Researcher: The target is the C-terminal domain-containing protein Tdi1, a bacterial immunity protein associated with the type VI secretion system.

Target sequence: MSDDRTLPALIAIDHDDYHAEHVGRLADGRQFFLTTPFAGALQGQAGNEFVALYLFDAAGALLEARIDEFGPRERVDPQARKRAYDARLAELGEVAFDRIEIVPFSLTRFGVEFGLIPNWPQDEGEQLSISLQPGDYMAFFEPWDSGDYDT

The starting minibinder, 85 residues long: GIRIELRRFPGRLAIVHAYYPRKPNEAEALEIMERVARRVAAEYPPKPRVAKVKVYAEPDDKRPLATIKMRLNGAKIIRAEVTLN

Here is the predicted structure of the unmutated complex.
Amino acid sequence: MSDDRTLPALIAIDHDDYHAEHVGRLADGRQFFLTTPFAGALQGQAGNEFVALYLFDAAGALLEARIDEFGPRERVDPQARKRAYDARLAELGEVAFDRIEIVPFSLTRFGVEFGLIPNWPQDEGEQLSISLQPGDYMAFFEPWDSGDYDT
Amino acid sequence: GIRIELRRFPGRLAIVHAYYPRKPNEAEALEIMERVARRVAAEYPPKPRVAKVKVYAEPDDKRPLATIKMRLNGAKIIRAEVTLN
């Protein structure tokens, strides 16, 4: 209870066949996470679909983010997004799909916050959770090293 | 109809999936919210303070049709934010 305002040092993400399909390591020991964040339409702002590739050093610190935007979901050309996604994966060369352990990170691109964003407890009995944003499509909870997430 | 699946309850946060065959309009979203609020208040002790609801057409879809975040007092919705995807 003494550290409810403190981020975990690392969050583990196990490789799976769902939202964590493309997590792993490069030959040089860097870690990567390739994913498709999305911002839904809200309060007069149109939605936006993305492809995001995050690169981390071996210790899990963010090194680089390569992010492509595709506009609102209803206007996305699925083939263009698939091509961009495949191109980002191909940029990595040979990879191993495997569990990653990364430092929570945050960055702003296209007016949107990307990364592992804390939801700080507000009331008694609430717990810290961390959401992959935008889209909140992976949510992480203690134990932070489980490799598991909810949706 | 609307089917509600209670996923997880970490602390005072209820994580909920709702299944609905199409992107909800305002009235449909309100109905989903009210049913979820009543269900989580009845199901959990202590009562949730927040519910996050993902509305999906099918189980295991990667994209929800809508995302709803509600602050709750018992079964009463104090405020809500609906994002259409």

What is the site like?

Modeller: It is mostly loops, with two phenylalanines, Phe38 and Phe141, and many acidic residues, including Asp123, Glu126, Asp136 and Asp150. Structures and outcomes here are all computed, so each verdict comes from a prediction and not an assay. Each trial mutates the binder and is compared with the parent sequence, the best design so far.

Researcher: The binder's terminal Asn85 rests against target Phe38. What does asparagine 85 to arginine do?

Modeller: It underperforms badly in silico. Arginine hardly reaches Phe38, the binder shifts, and contacts with target Glu126, Asp136 and Asp150 are lost. A long, charged chain probably suits this aromatic patch poorly.

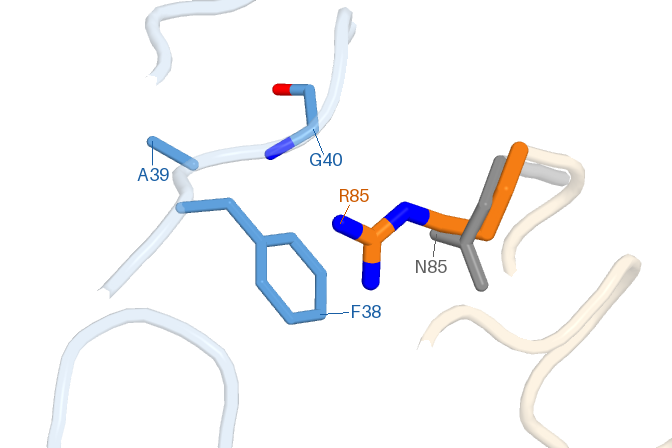
Asparagine 85 to arginine near target Phe38, Ala39 and Gly40, with the old side chain gray, the new one orange and target residues blue. In every panel, a dashed line is a polar contact in that particular model; only those that persist from model to model count as bonds in the text.

Researcher: And leucine 13 to alanine, where leucine lies against target Phe141?

Modeller: Predicted affinity is much lower. Alanine makes no lasting contact, and binder Ile15 loses target Asp150. A methyl group seems too short to reach the ring.

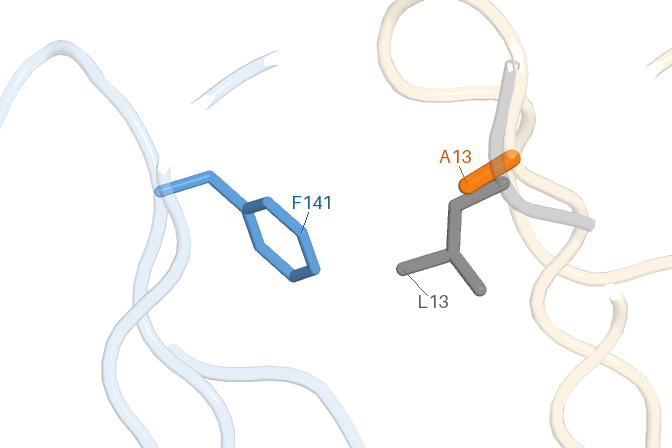
Leucine 13 to alanine beside target Phe141.

Researcher: Binder Gly11, in a loop, grazes target Gly125 and Gln127. What about glycine 11 to glutamate?

Modeller: That underperforms by a wide margin in silico. Glutamate does pack against Gln127, so contacts don't explain it. The loop may need glycine's flexibility, or the nearby target acids may repel the charge.

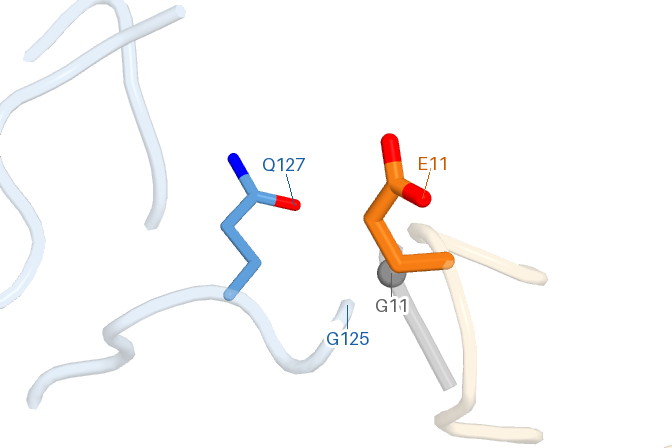
Glycine 11 to glutamate near target Gly125 and Gln127.

Researcher: Take arginine 49 to tyrosine with leucine 84 to valine. The arginine forms a salt bridge with target Asp123, and the leucine a backbone hydrogen bond with target Ala41.

Modeller: The pair has lower predicted affinity. Valine keeps the backbone bond, while tyrosine only brushes target Glu124. The lost salt bridge is the likelier cause, though the mutations aren't separated.

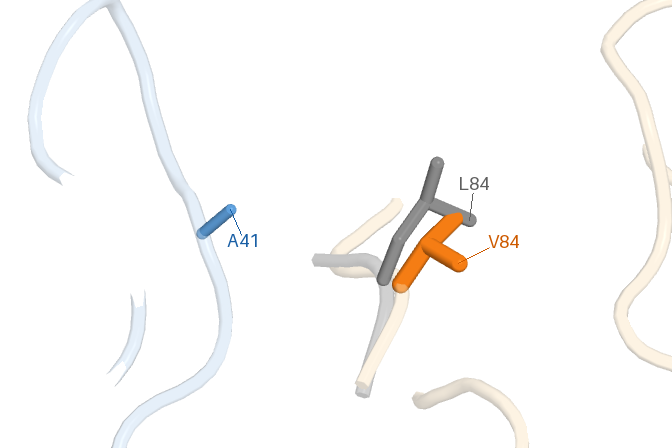
Leucine 84 to valine beside target Ala41.

Researcher: What if the leucine against target Phe141 changes another way, leucine 13 to asparagine?

Modeller: It outperforms in silico and becomes the parent sequence. Asparagine still packs against Phe141, and its amide bonds to the backbone of target Gln127. Nearby, binder Arg12 gains a backbone bond with target Gly125, and Arg8 replaces Arg7 in pairing with target Asp150. The position apparently rewards a polar tip with enough reach for the ring.

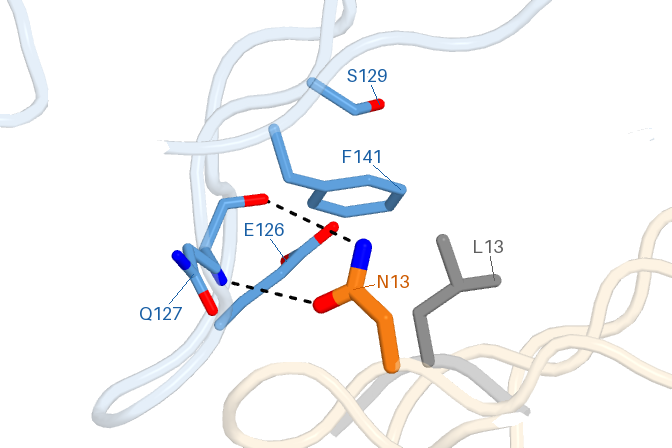
Leucine 13 to asparagine among target Glu126, Gln127, Ser129 and Phe141.

Researcher: Binder Arg49 now both packs and pairs with target Asp123. How does arginine 49 to histidine fare?

Modeller: Predicted affinity is far lower. Histidine only skims target Asp123, Glu124 and Glu126, and binder Asn13 slips off target Phe141. Shorter and mostly neutral, histidine probably cannot replace arginine's charge here.

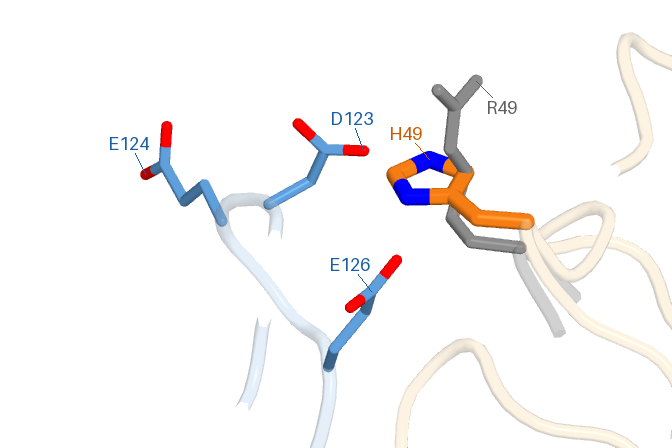
Arginine 49 to histidine near target Asp123, Glu124 and Glu126.

Researcher: Lysine 69 to glutamate? That lysine has just a glancing contact with target Asn119.

Modeller: It underperforms heavily in silico. Glutamate finds no steady partner, but so small a contact change explains little. Reversing a charge near an acidic surface may cause repulsion.

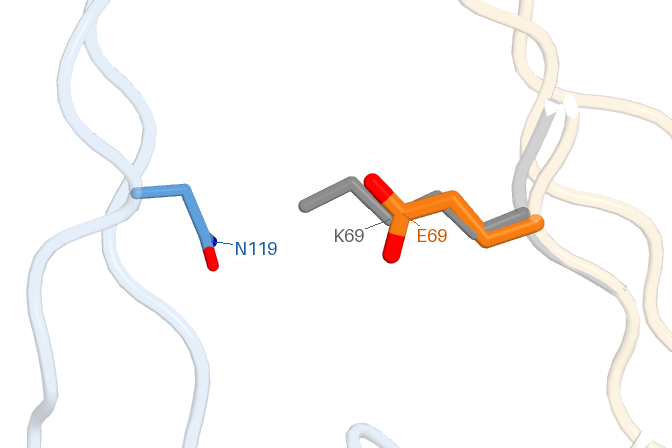
Lysine 69 to glutamate near target Asn119.

Researcher: Consider valine 50 to leucine with aspartate 61 to serine. The valine sits against target Glu126, and the aspartate's backbone bonds to target Tyr18.

Modeller: Together they give much lower predicted affinity. Serine keeps the bond, leucine loosens from Glu126, and packing on target Phe141, Asp123 and Asp136 is reduced. The larger leucine may disturb the fit, but either mutation could be responsible.

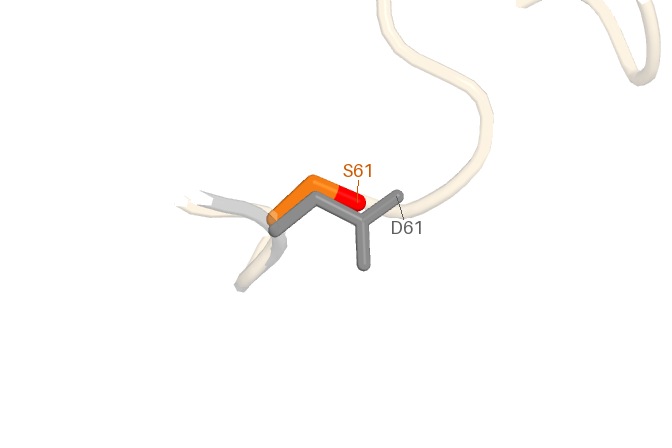
Aspartate 61 to serine, with no target residue close enough to be drawn.

Researcher: What about lysine 54 to methionine with lysine 69 to glutamine? Binder Lys54 bonds to the backbones of target Asp136 and Thr151, while Lys69 grazes Asn119.

Modeller: This trial underperforms in silico. Methionine cannot donate those hydrogen bonds, although binder Lys52 picks them up, and glutamine merely brushes Asp136. Losing a donor or positive charge could be the cost; the two mutations' shares are unknown.

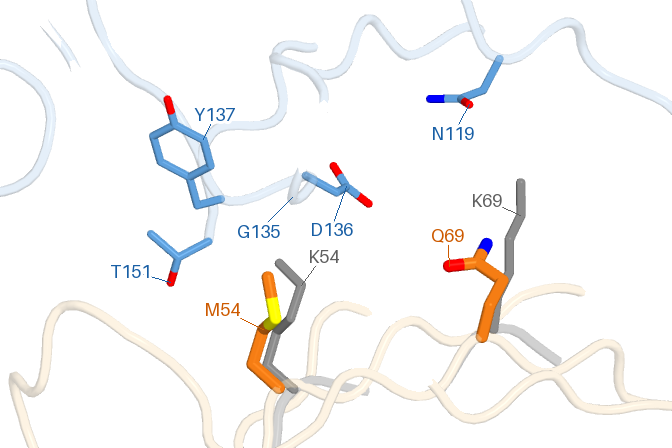
Lysine 54 to methionine and lysine 69 to glutamine near target Asn119, Gly135, Asp136, Tyr137 and Thr151.

Researcher: Binder Asn85 currently touches target Phe38, and its backbone bonds to target Arg73. Asparagine 85 to tyrosine?

Modeller: Predicted affinity is higher, and the mutation is carried forward. Tyrosine lies across target Phe38, Ala39, Gly40 and Arg73, and the backbone of binder Pro64 now bonds to Arg73, although Asn13 loses its Gln127 bond. A broad ring likely covers this patch better than asparagine or arginine.

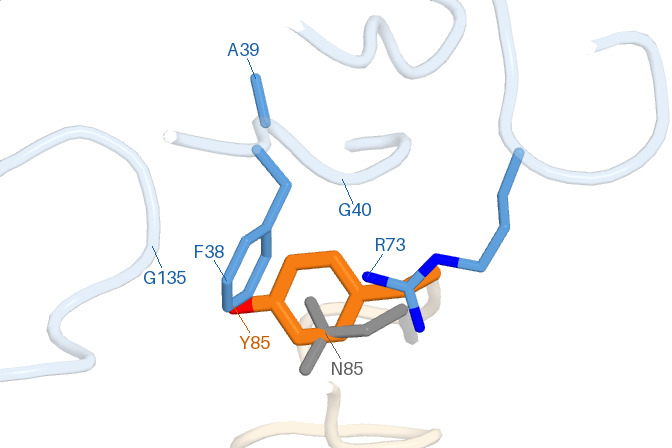
Asparagine 85 to tyrosine among target Phe38, Ala39, Gly40, Arg73 and Gly135.

Researcher: Then histidine 17 to asparagine with leucine 84 to histidine. Binder His17 packs and hydrogen bonds with target Thr151, and Leu84 has its backbone bond to Ala41.

Modeller: The combination underperforms severely in silico. The Ala41 bond survives, but asparagine scarcely reaches Thr151, and binder Arg49 loses its salt bridge. The shorter residue at 17 is a plausible cause, though it isn't isolated.

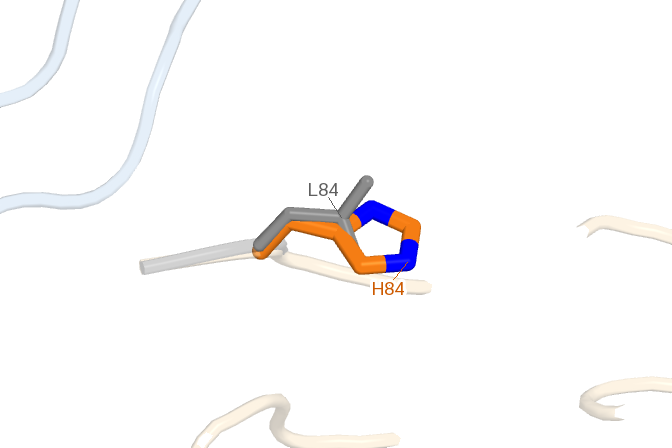
Leucine 84 to histidine, with no target residue close enough to be drawn.

Researcher: Binder Tyr56 lightly touches target Tyr18 and Thr151. What does tyrosine 56 to isoleucine do?

Modeller: Predicted affinity is about unchanged, so the parent sequence stays. Isoleucine has no steady contact, and binder His17 and Lys54 lose or rearrange some of theirs. The tyrosine seems peripheral.

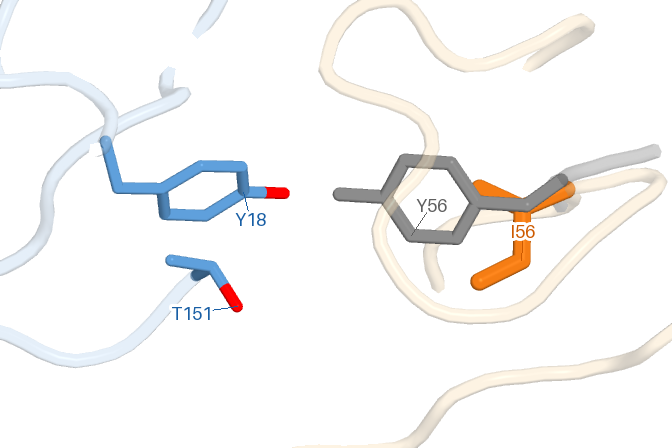
Tyrosine 56 to isoleucine near target Tyr18 and Thr151.

Researcher: How about proline 10 to valine with lysine 54 to histidine? The proline rests on target Phe141; the lysine touches Asp136 and bonds to its backbone and that of Thr151.

Modeller: The pair outperforms in silico, and both enter the parent sequence. Valine stays on Phe141, while histidine keeps both backbone bonds and adds one to target Gly135. Binder Gly11 and Asn13 each bond to the backbone of target Gln127. Removing proline may let that loop settle, and histidine may place its donors well, but neither mutation can be credited alone.

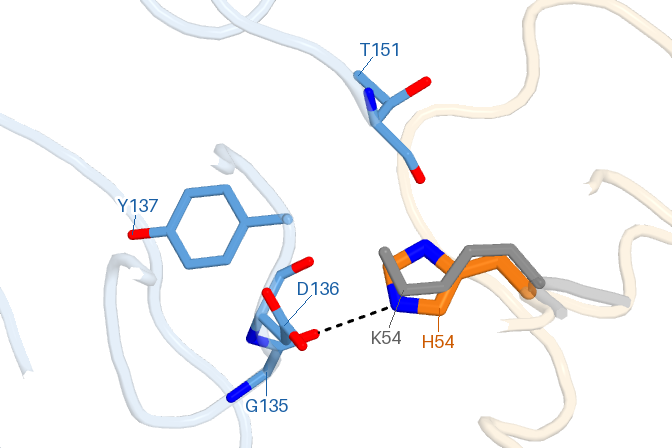
Lysine 54 to histidine among target Gly135, Asp136, Tyr137 and Thr151.

Researcher: And lysine 52 to histidine? This lysine packs against target Asp136, bonds to its backbone and forms a salt bridge with it.

Modeller: Predicted affinity is lower. Histidine only grazes target Ser129, and binder His54 loses its bonds to Gly135 and Thr151. Position 52 probably needs lysine's length and charge.

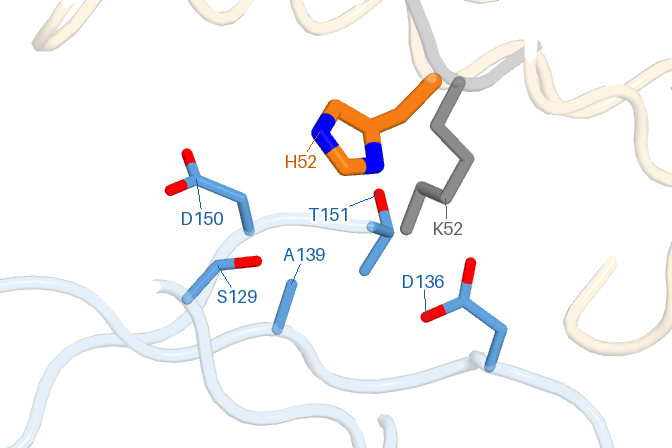
Lysine 52 to histidine near target Ser129, Asp136, Ala139, Asp150 and Thr151.

Researcher: Take arginine 71 to glutamine with tyrosine 85 to valine. The arginine bonds to target Gln122 and pairs with Asp123 and Glu126; the tyrosine covers the Phe38 patch.

Modeller: That strongly underperforms in silico. Glutamine holds no steady contact, and valine retains only Phe38. Both the lost charge and the smaller surface may contribute.

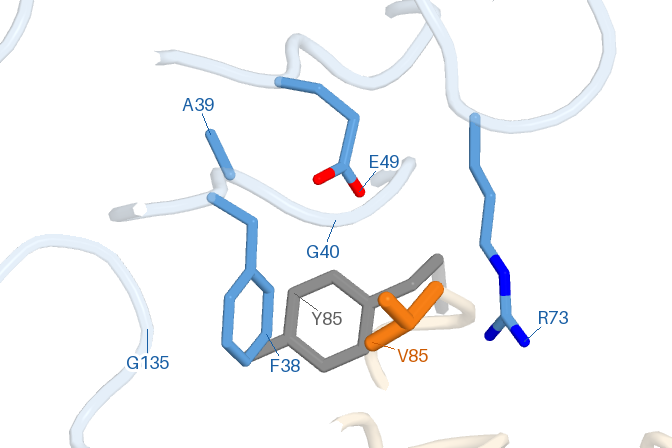
Tyrosine 85 to valine near target Phe38, Ala39, Gly40, Glu49, Arg73 and Gly135.

Researcher: What about arginine 71 to methionine alone, at that same contact with target Gln122, Asp123 and Glu126?

Modeller: Here predicted affinity is lower. Methionine just brushes Gln122 and Asp123, and binder Gly11 and Arg12 lose contacts with the same target loop. Length without charge appears insufficient.

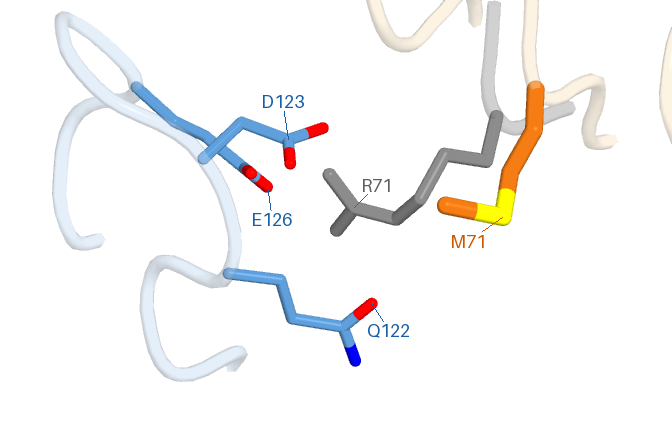
Arginine 71 to methionine near target Gln122, Asp123 and Glu126.

Researcher: Which design is best overall?

Modeller: The one carrying proline 10 to valine, leucine 13 to asparagine, lysine 54 to histidine and asparagine 85 to tyrosine. It far outperforms the start in silico, with a confidently predicted interface.

Final sequence: GIRIELRRFVGRNAIVHAYYPRKPNEAEALEIMERVARRVAAEYPPKPRVAKVHVYAEPDDKRPLATIKMRLNGAKIIRAEVTLY

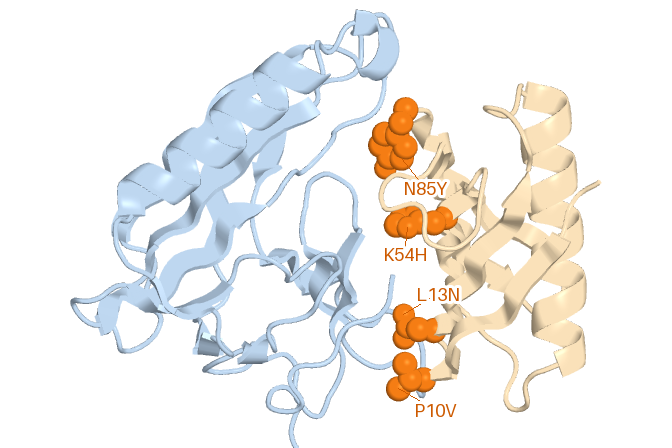
The final complex, with the target pale blue, the binder pale orange and side chains that differ from the start as orange spheres.

Researcher: So what does this target want from a binder?

Modeller: The predictions favor long, positive side chains facing its acids: binder Arg49 and Arg71 at the Asp123 loop, and Lys52 at Asp136. They favor a broad aromatic at 85 over target Phe38, and asparagine at 13, which reaches both Phe141 and the Gln127 backbone. With less certainty, since these changed only in pairs, they favor valine at 10 on Phe141, and histidines at 17 and 54 bonding around Thr151. They disfavor glutamate at 11 or 69, neutral replacements at 49, 52 or 71, alanine at 13 and arginine at 85.